# Mutating a minibinder against an Mrr domain protein

The target is a bacterial restriction endonuclease type IV Mrr domain-containing protein: MLNENKSEISLRIRRTDSAGLLTEWAKLQTTEMSNHNKGLILELMICRAFELEGATVKYPYDVKVQNMNSEQIDGAVYFDHIACLIECKNEADPINFEPISKLRSQLQRRPSGTIGAIFTTSGFTEPAIILAQYTSPQTILLWERKEIEQCLNQKSFKSGLLKKYNYCIEMGLSNYSLIEA

The starting minibinder is: MSKKKYTAEERAALRKKAAEMMKKVLMQSDPKEKAKLLKKLIKYSKKYSLDSYLKDVELFAKMLAQ

Predicted complex (target, then binder):
Amino acid sequence: MLNENKSEISLRIRRTDSAGLLTEWAKLQTTEMSNHNKGLILELMICRAFELEGATVKYPYDVKVQNMNSEQIDGAVYFDHIACLIECKNEADPINFEPISKLRSQLQRRPSGTIGAIFTTSGFTEPAIILAQYTSPQTILLWERKEIEQCLNQKSFKSGLLKKYNYCIEMGLSNYSLIEA
Amino acid sequence: MSKKKYTAEERAALRKKAAEMMKKVLMQSDPKEKAKLLKKLIKYSKKYSLDSYLKDVELFAKMLAQ
Repeated sequence: MLNENKSEISLRIRRTDSAGLLTEWAKLQTTEMSNHNKGLILELMICRAFELEGATVKYPYDVKVQNMNSEQIDGAVYFDHIACLIECKNEADPINFEPISKLRSQLQRRPSGTIGAIFTTSGFTEPAIILAQYTSPQTILLWERKEIEQCLNQKSFKSGLLKKYNYCIEMGLSNYSLIEA
Repeated sequence: MSKKKYTAEERAALRKKAAEMMKKVLMQSDPKEKAKLLKKLIKYSKKYSLDSYLKDVELFAKMLAQ
């Protein structure tokens, strides 16, 4: 367990049920594993959570971009009318605009209507939140720790993503919170 | 050239003004005026050592130029 490689972690997460995801979430709150493994577990468990709710998910995968280095995608999630690229960050500090800008660039190489979502355990900086409202025509939906936790408990990642997307359509804001004030 | 120190309260006020300037940049529809306002925000951020703000603003400016 302490020396699990990437393949072993992936196999464990891809086989787990919703209760197992809550166990994995609790493990992320400890200091017993490396930050690298915590990042991998986060991205796998978000994708697995969508998968358990009935979405089709490809995760993770690499894309060779012509005349460039390969592009790593944490996940691609499909359900109903949604096609969404996933980016996950498990860092100590709030996320700045850099990951948002990167995901915007990746979305520019996809069919229009493809959306993005960034899941973070540490929140976003104030400028990142403001600037995320202005990534048009790309839609990038922001998710924070409490929202992830709520969706794991309620099995509501699909409905949560739809709520955030619909709010973005209606109000032009990418940071609708699933957490009631 | 030396970095001026500000109290936590002063830094909060400086960041609040930077946020307001950034919103004005984002609301501006004319590309020439948007560029002028963005240059002012970058200069303001440098003057008051708002390093994390400056980094994000400069990255956003690069995104707009593409």

The target site comprises helical residues Phe97, Glu98, Ser101, Arg104, Glu126, Pro127, Ala128, Ile130, Leu131 and Tyr134, plus Asn96 and Thr125 in loops. Below, residues numbered up to 66 are the binder's, and higher ones the target's.

All structures and binding effects are computed, so they may be mistaken. Each variant is made from, and compared with, the template, the best design so far.

## M22L

Problem: Met22 lies in helix 1 of the starting design, which has no reliable docking position. Does M22L enhance predicted binding?

Solution: Yes, and it becomes the template. Leu22 meets Pro127, Ile130 and Leu131, a hydrophobic patch that probably suits its branched, less flexible side chain.

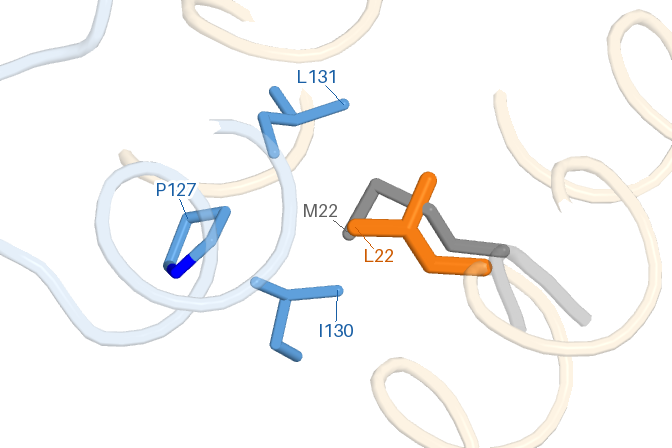
M22L (old side chain gray, new orange) beside target residues Pro127, Ile130 and Leu131 (blue). Dashes in these pictures mark polar contacts in a single prediction; the discussion ignores those that don't recur across predictions.

## L26A

Problem: Leu26, in helix 1, touches Leu131 and Tyr134. True or false: L26A and the template are predicted to bind about equally.

Solution: True, and the template stays. Ala26 keeps only Tyr134, and Asp56 loses a hydrogen bond to the Ala128 backbone. Leucine's bulk seems dispensable.

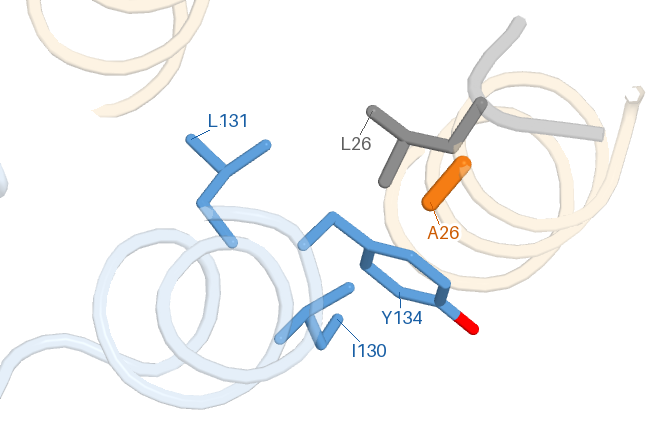
L26A with Ile130, Leu131 and Tyr134.

## S52R and Y53D

Problem: In helix 3, Ser52 touches Thr125, while Tyr53 lies against Glu126 and Pro127, hydrogen bonding to the glutamate. How do S52R and Y53D together affect predicted binding?

Solution: Very negatively; the variant no longer docks convincingly. Replacing a ring with a negative charge near Glu126 may hurt, but neither mutation is tested alone.

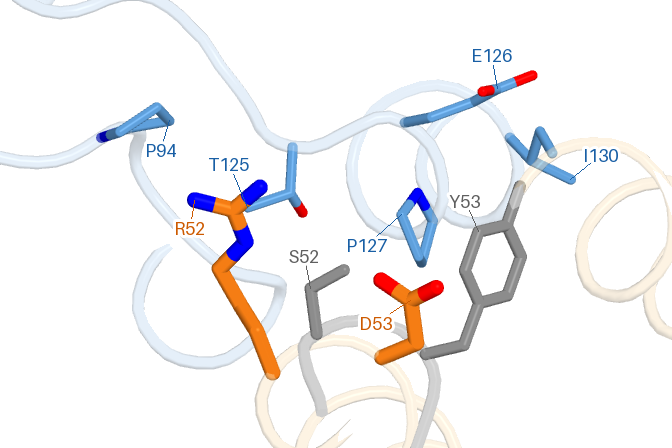
S52R and Y53D with Thr125, Glu126 and Pro127.

## S52D

Problem: Ser52 contacts only Thr125. Does S52D enhance predicted binding?

Solution: Yes, greatly, and it is carried forward. Asp52 reaches Pro127 as well as Thr125. A closer fit may help, though it hardly explains so large a gain.

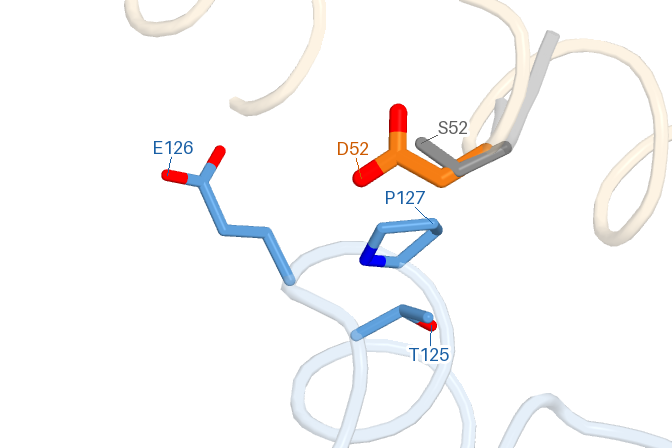
S52D with Thr125, Glu126 and Pro127.

## L59I

Problem: Leu59, in helix 3, rests against Glu98. True or false: L59I leaves modelled binding about the same.

Solution: False; it is predicted to bind better and becomes the template. Ile59 adds Phe97, probably because its different branching brings nonpolar surface toward the ring.

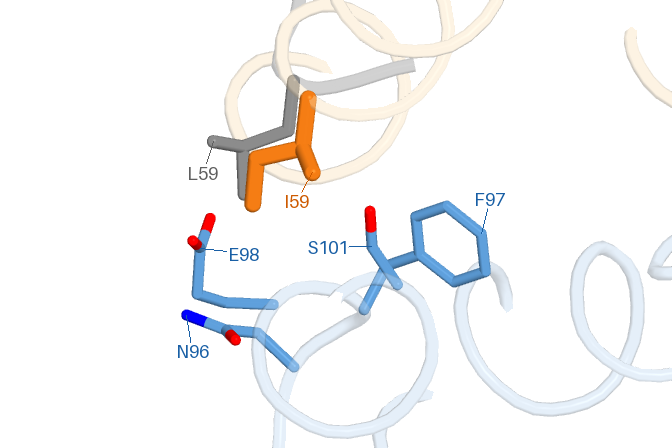
L59I with Phe97 and Glu98.

## Y53V

Problem: Tyr53 covers Pro127 and Glu126, hydrogen bonding to the latter. What is the expected impact of Y53V?

Solution: Strongly negative. Val53 only grazes Pro127. Phe60 gains Tyr134, but Asp52 loses its contacts and Arg15 its salt bridge to Glu126. The tyrosine appears to steady this whole region.

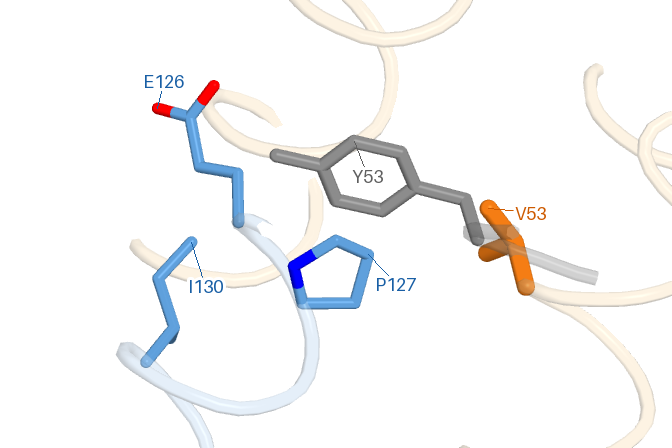
Y53V with Glu126, Pro127 and Ile130.

## Y48K

Problem: Tyr48, in helix 2, makes no lasting target contact. Does Y48K enhance predicted binding?

Solution: No, it greatly diminishes it, and the docking becomes uncertain. Interface contacts cannot explain this; Tyr48 may support the binder's own fold.

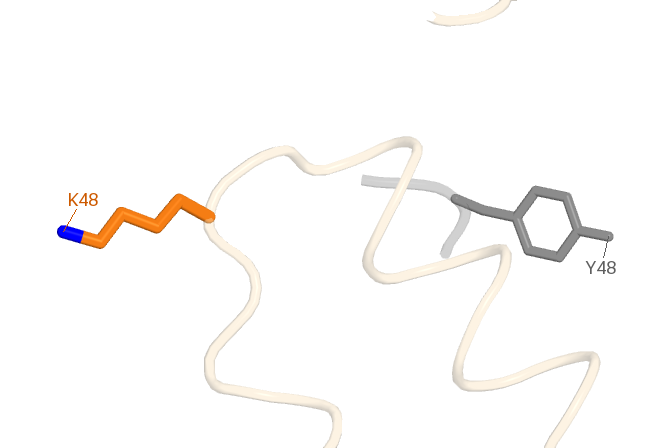
Y48K laid onto the earlier design's pose, with no target residue near enough to draw.

## D52T

Problem: Asp52 sits against Thr125 and Pro127. True or false: D52T and the template are predicted to bind about equally.

Solution: False; the variant fares far worse. Thr52 merely brushes Pro127, and the Arg15 salt bridge to Glu126 disappears. Aspartate's shape or charge may help organize these neighbors.

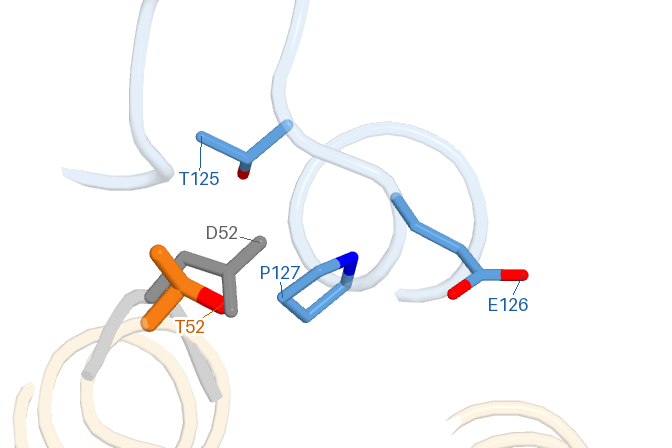
D52T with Thr125, Glu126 and Pro127.

## L26R and Y53F

Problem: Leu26 now touches Ile130, Leu131 and Tyr134, while Tyr53 contacts Pro127 and hydrogen bonds to Glu126. How do L26R and Y53F affect predicted binding?

Solution: Very negatively. Arg26 touches Tyr134 and hydrogen bonds to its backbone, but leaves Ile130 and Leu131. Phe53 keeps its packing but lacks the hydroxyl that bonded Glu126. Either mutation could be responsible.

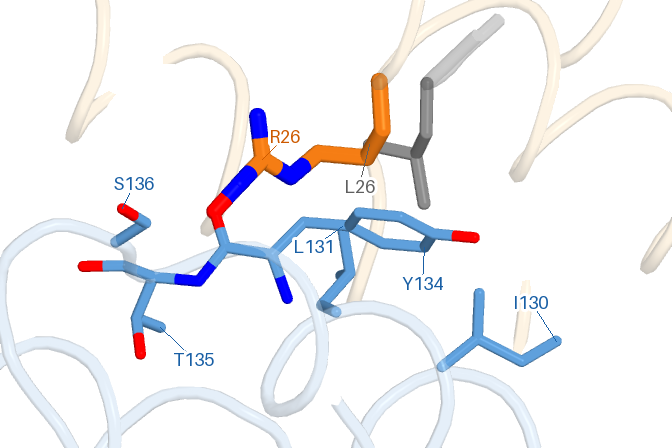
L26R with Ile130, Leu131 and Tyr134.

## I59S

Problem: Ile59 lies against Phe97 and Glu98. Does I59S enhance predicted binding?

Solution: No, it diminishes it. Ser59 scarcely reaches either residue, and is probably too small and polar to cover them.

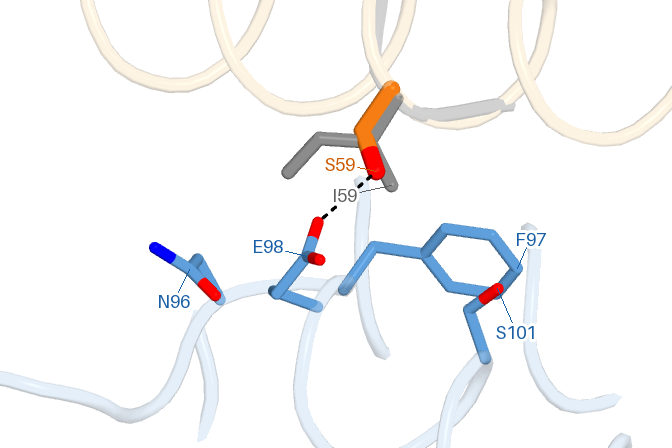
I59S with Phe97 and Glu98.

## K23R and F60Y

Problem: Lys23 in helix 1 touches Ile130, and Phe60 in helix 3 touches Phe97 and Leu131. True or false: K23R with F60Y leaves modelled binding about the same.

Solution: False; predicted binding improves, and both mutations enter the template. Each conservative replacement keeps its partners, while Met27 gains Tyr134 and Leu26 loses Ile130. The contacts do not reveal which mutation helps.

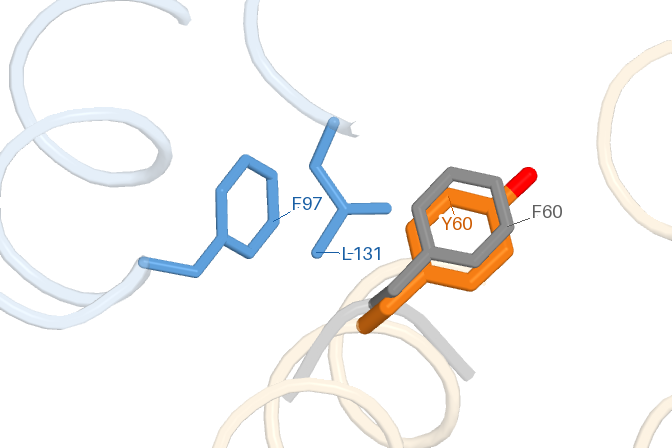
F60Y with Phe97 and Leu131.

## R23Q and I59H

Problem: Arg23 contacts Ile130, and Ile59 contacts Phe97 and Glu98. What is the expected impact of R23Q with I59H?

Solution: Negative. His59 keeps both partners and adds a hydrogen bond to Ser101, but Gln23 only skims Ile130 and Tyr134. Leu26 regains Ile130, and Met63 loses Arg104. Lost packing may outweigh the new bond, though neither mutation is isolated.

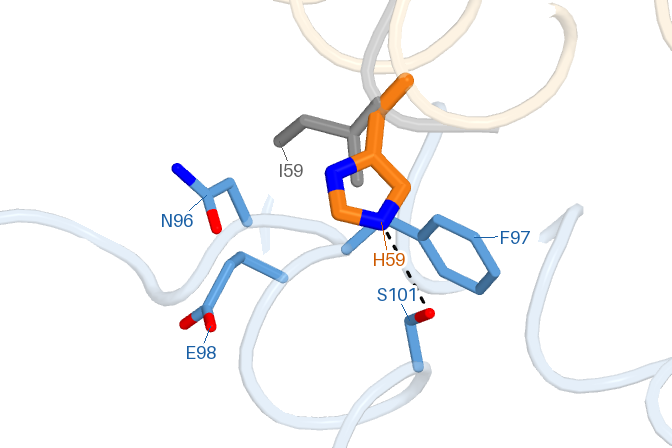
I59H with Phe97, Glu98 and Ser101.

## Y60P

Problem: Tyr60 rests on Phe97 and Leu131. Does Y60P enhance predicted binding?

Solution: No, it greatly diminishes it. Pro60 keeps only Phe97, with which Asp56 loses a backbone hydrogen bond and Ile59 and Met63 lose their packing. Asp52 also sits close to the like-charged Glu126. Proline probably distorts helix 3.

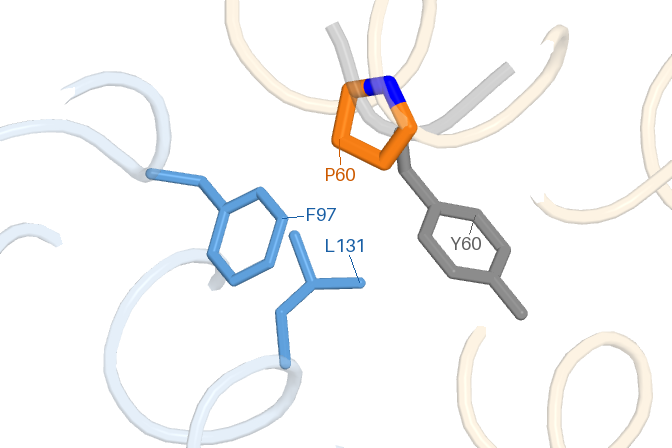
Y60P with Phe97 and Leu131.

## L26A on the current template

Problem: Leu26 contacts Leu131 and Tyr134. True or false: L26A and this template are predicted to bind about equally.

Solution: True, so leucine stays. Ala26 retains Tyr134, and Met63 gains Ser101. The contact between position 26 and Leu131 again seems to matter little.

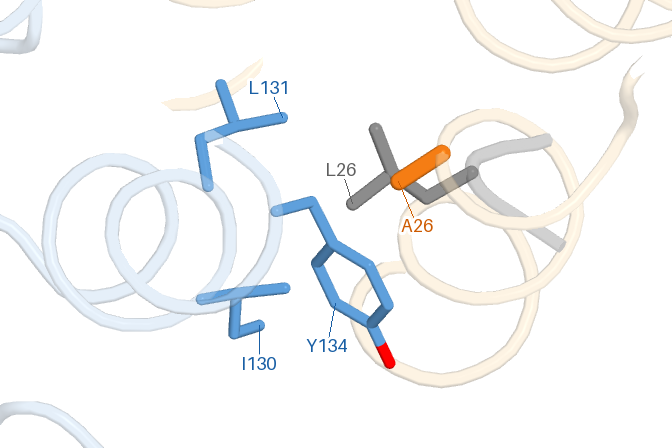
L26A with Ile130, Leu131 and Tyr134.

## L26F

Problem: Leu26 still touches Leu131 and Tyr134. How does L26F affect predicted binding?

Solution: Very negatively. Phe26 touches only Tyr134, and Met27 loses that residue. Since alanine also gives up Leu131 and is tolerated, crowding by the rigid ring is the likelier cause.

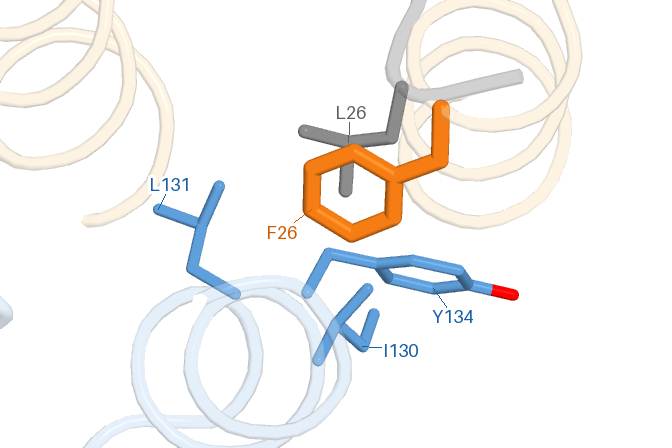
L26F with Ile130, Leu131 and Tyr134.

## D52M and D56Q

Problem: Asp52 touches Thr125 and Pro127. Asp56, also in helix 3, contacts Asn96, Phe97 and Pro127, and hydrogen bonds to Thr125 and the Phe97 and Ala128 backbones. Do D52M and D56Q enhance predicted binding?

Solution: No, they greatly diminish it. Met52 keeps both partners, and Gln56 keeps the hydrogen bonds but stops packing against Phe97. Leu26 gains Ile130, while Arg15 loses its salt bridge. That loss also accompanies D52T, hinting at position 52, but either mutation may contribute.

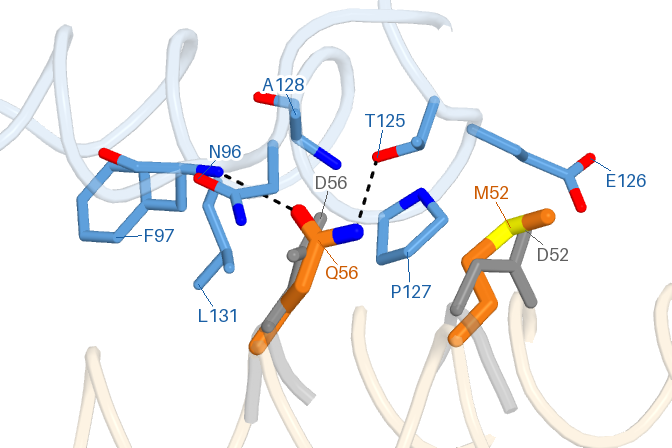
D52M and D56Q with Asn96, Phe97, Thr125, Pro127 and Ala128.

## What the target wants

The best design carries M22L, K23R, S52D, L59I and F60Y, and is predicted to bind far better than the start, with a confidently modelled interface: MSKKKYTAEERAALRKKAAEMLRKVLMQSDPKEKAKLLKKLIKYSKKYSLDDYLKDVEIYAKMLAQ

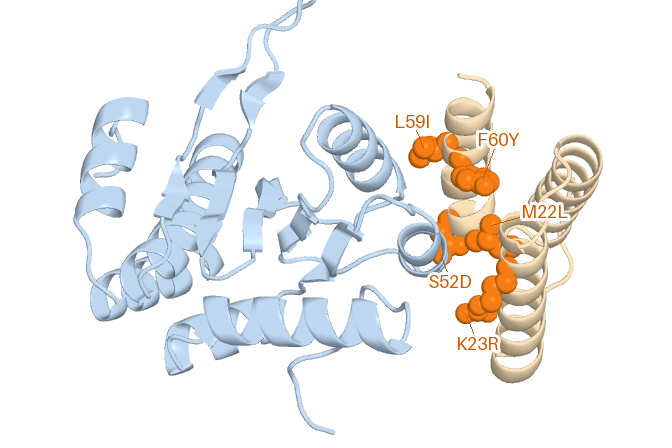
The final complex, with the target pale blue, the binder pale orange and side chains changed from the start as orange spheres.

In helix 1, the predictions favor leucine at 22 against Pro127, Ile130 and Leu131, and leucine or alanine at 26 beside Tyr134. Arg23 and Met27 extend this packing, and Arg15 pairs with Glu126.

In helix 3, they favor aspartate at 52, a tyrosine at 53 that hydrogen bonds to Glu126, and nonpolar isoleucine at 59. Asp56 supplies hydrogen bonds, while Tyr60 and Met63 join Ile59 around Phe97. Arg23 and Tyr60 are supported only as a pair.

The predictions disfavor a bulky ring at 26, threonine at 52, valine at 53, serine at 59, proline at 60, and lysine in place of Tyr48, even though that tyrosine makes no lasting contact with the target.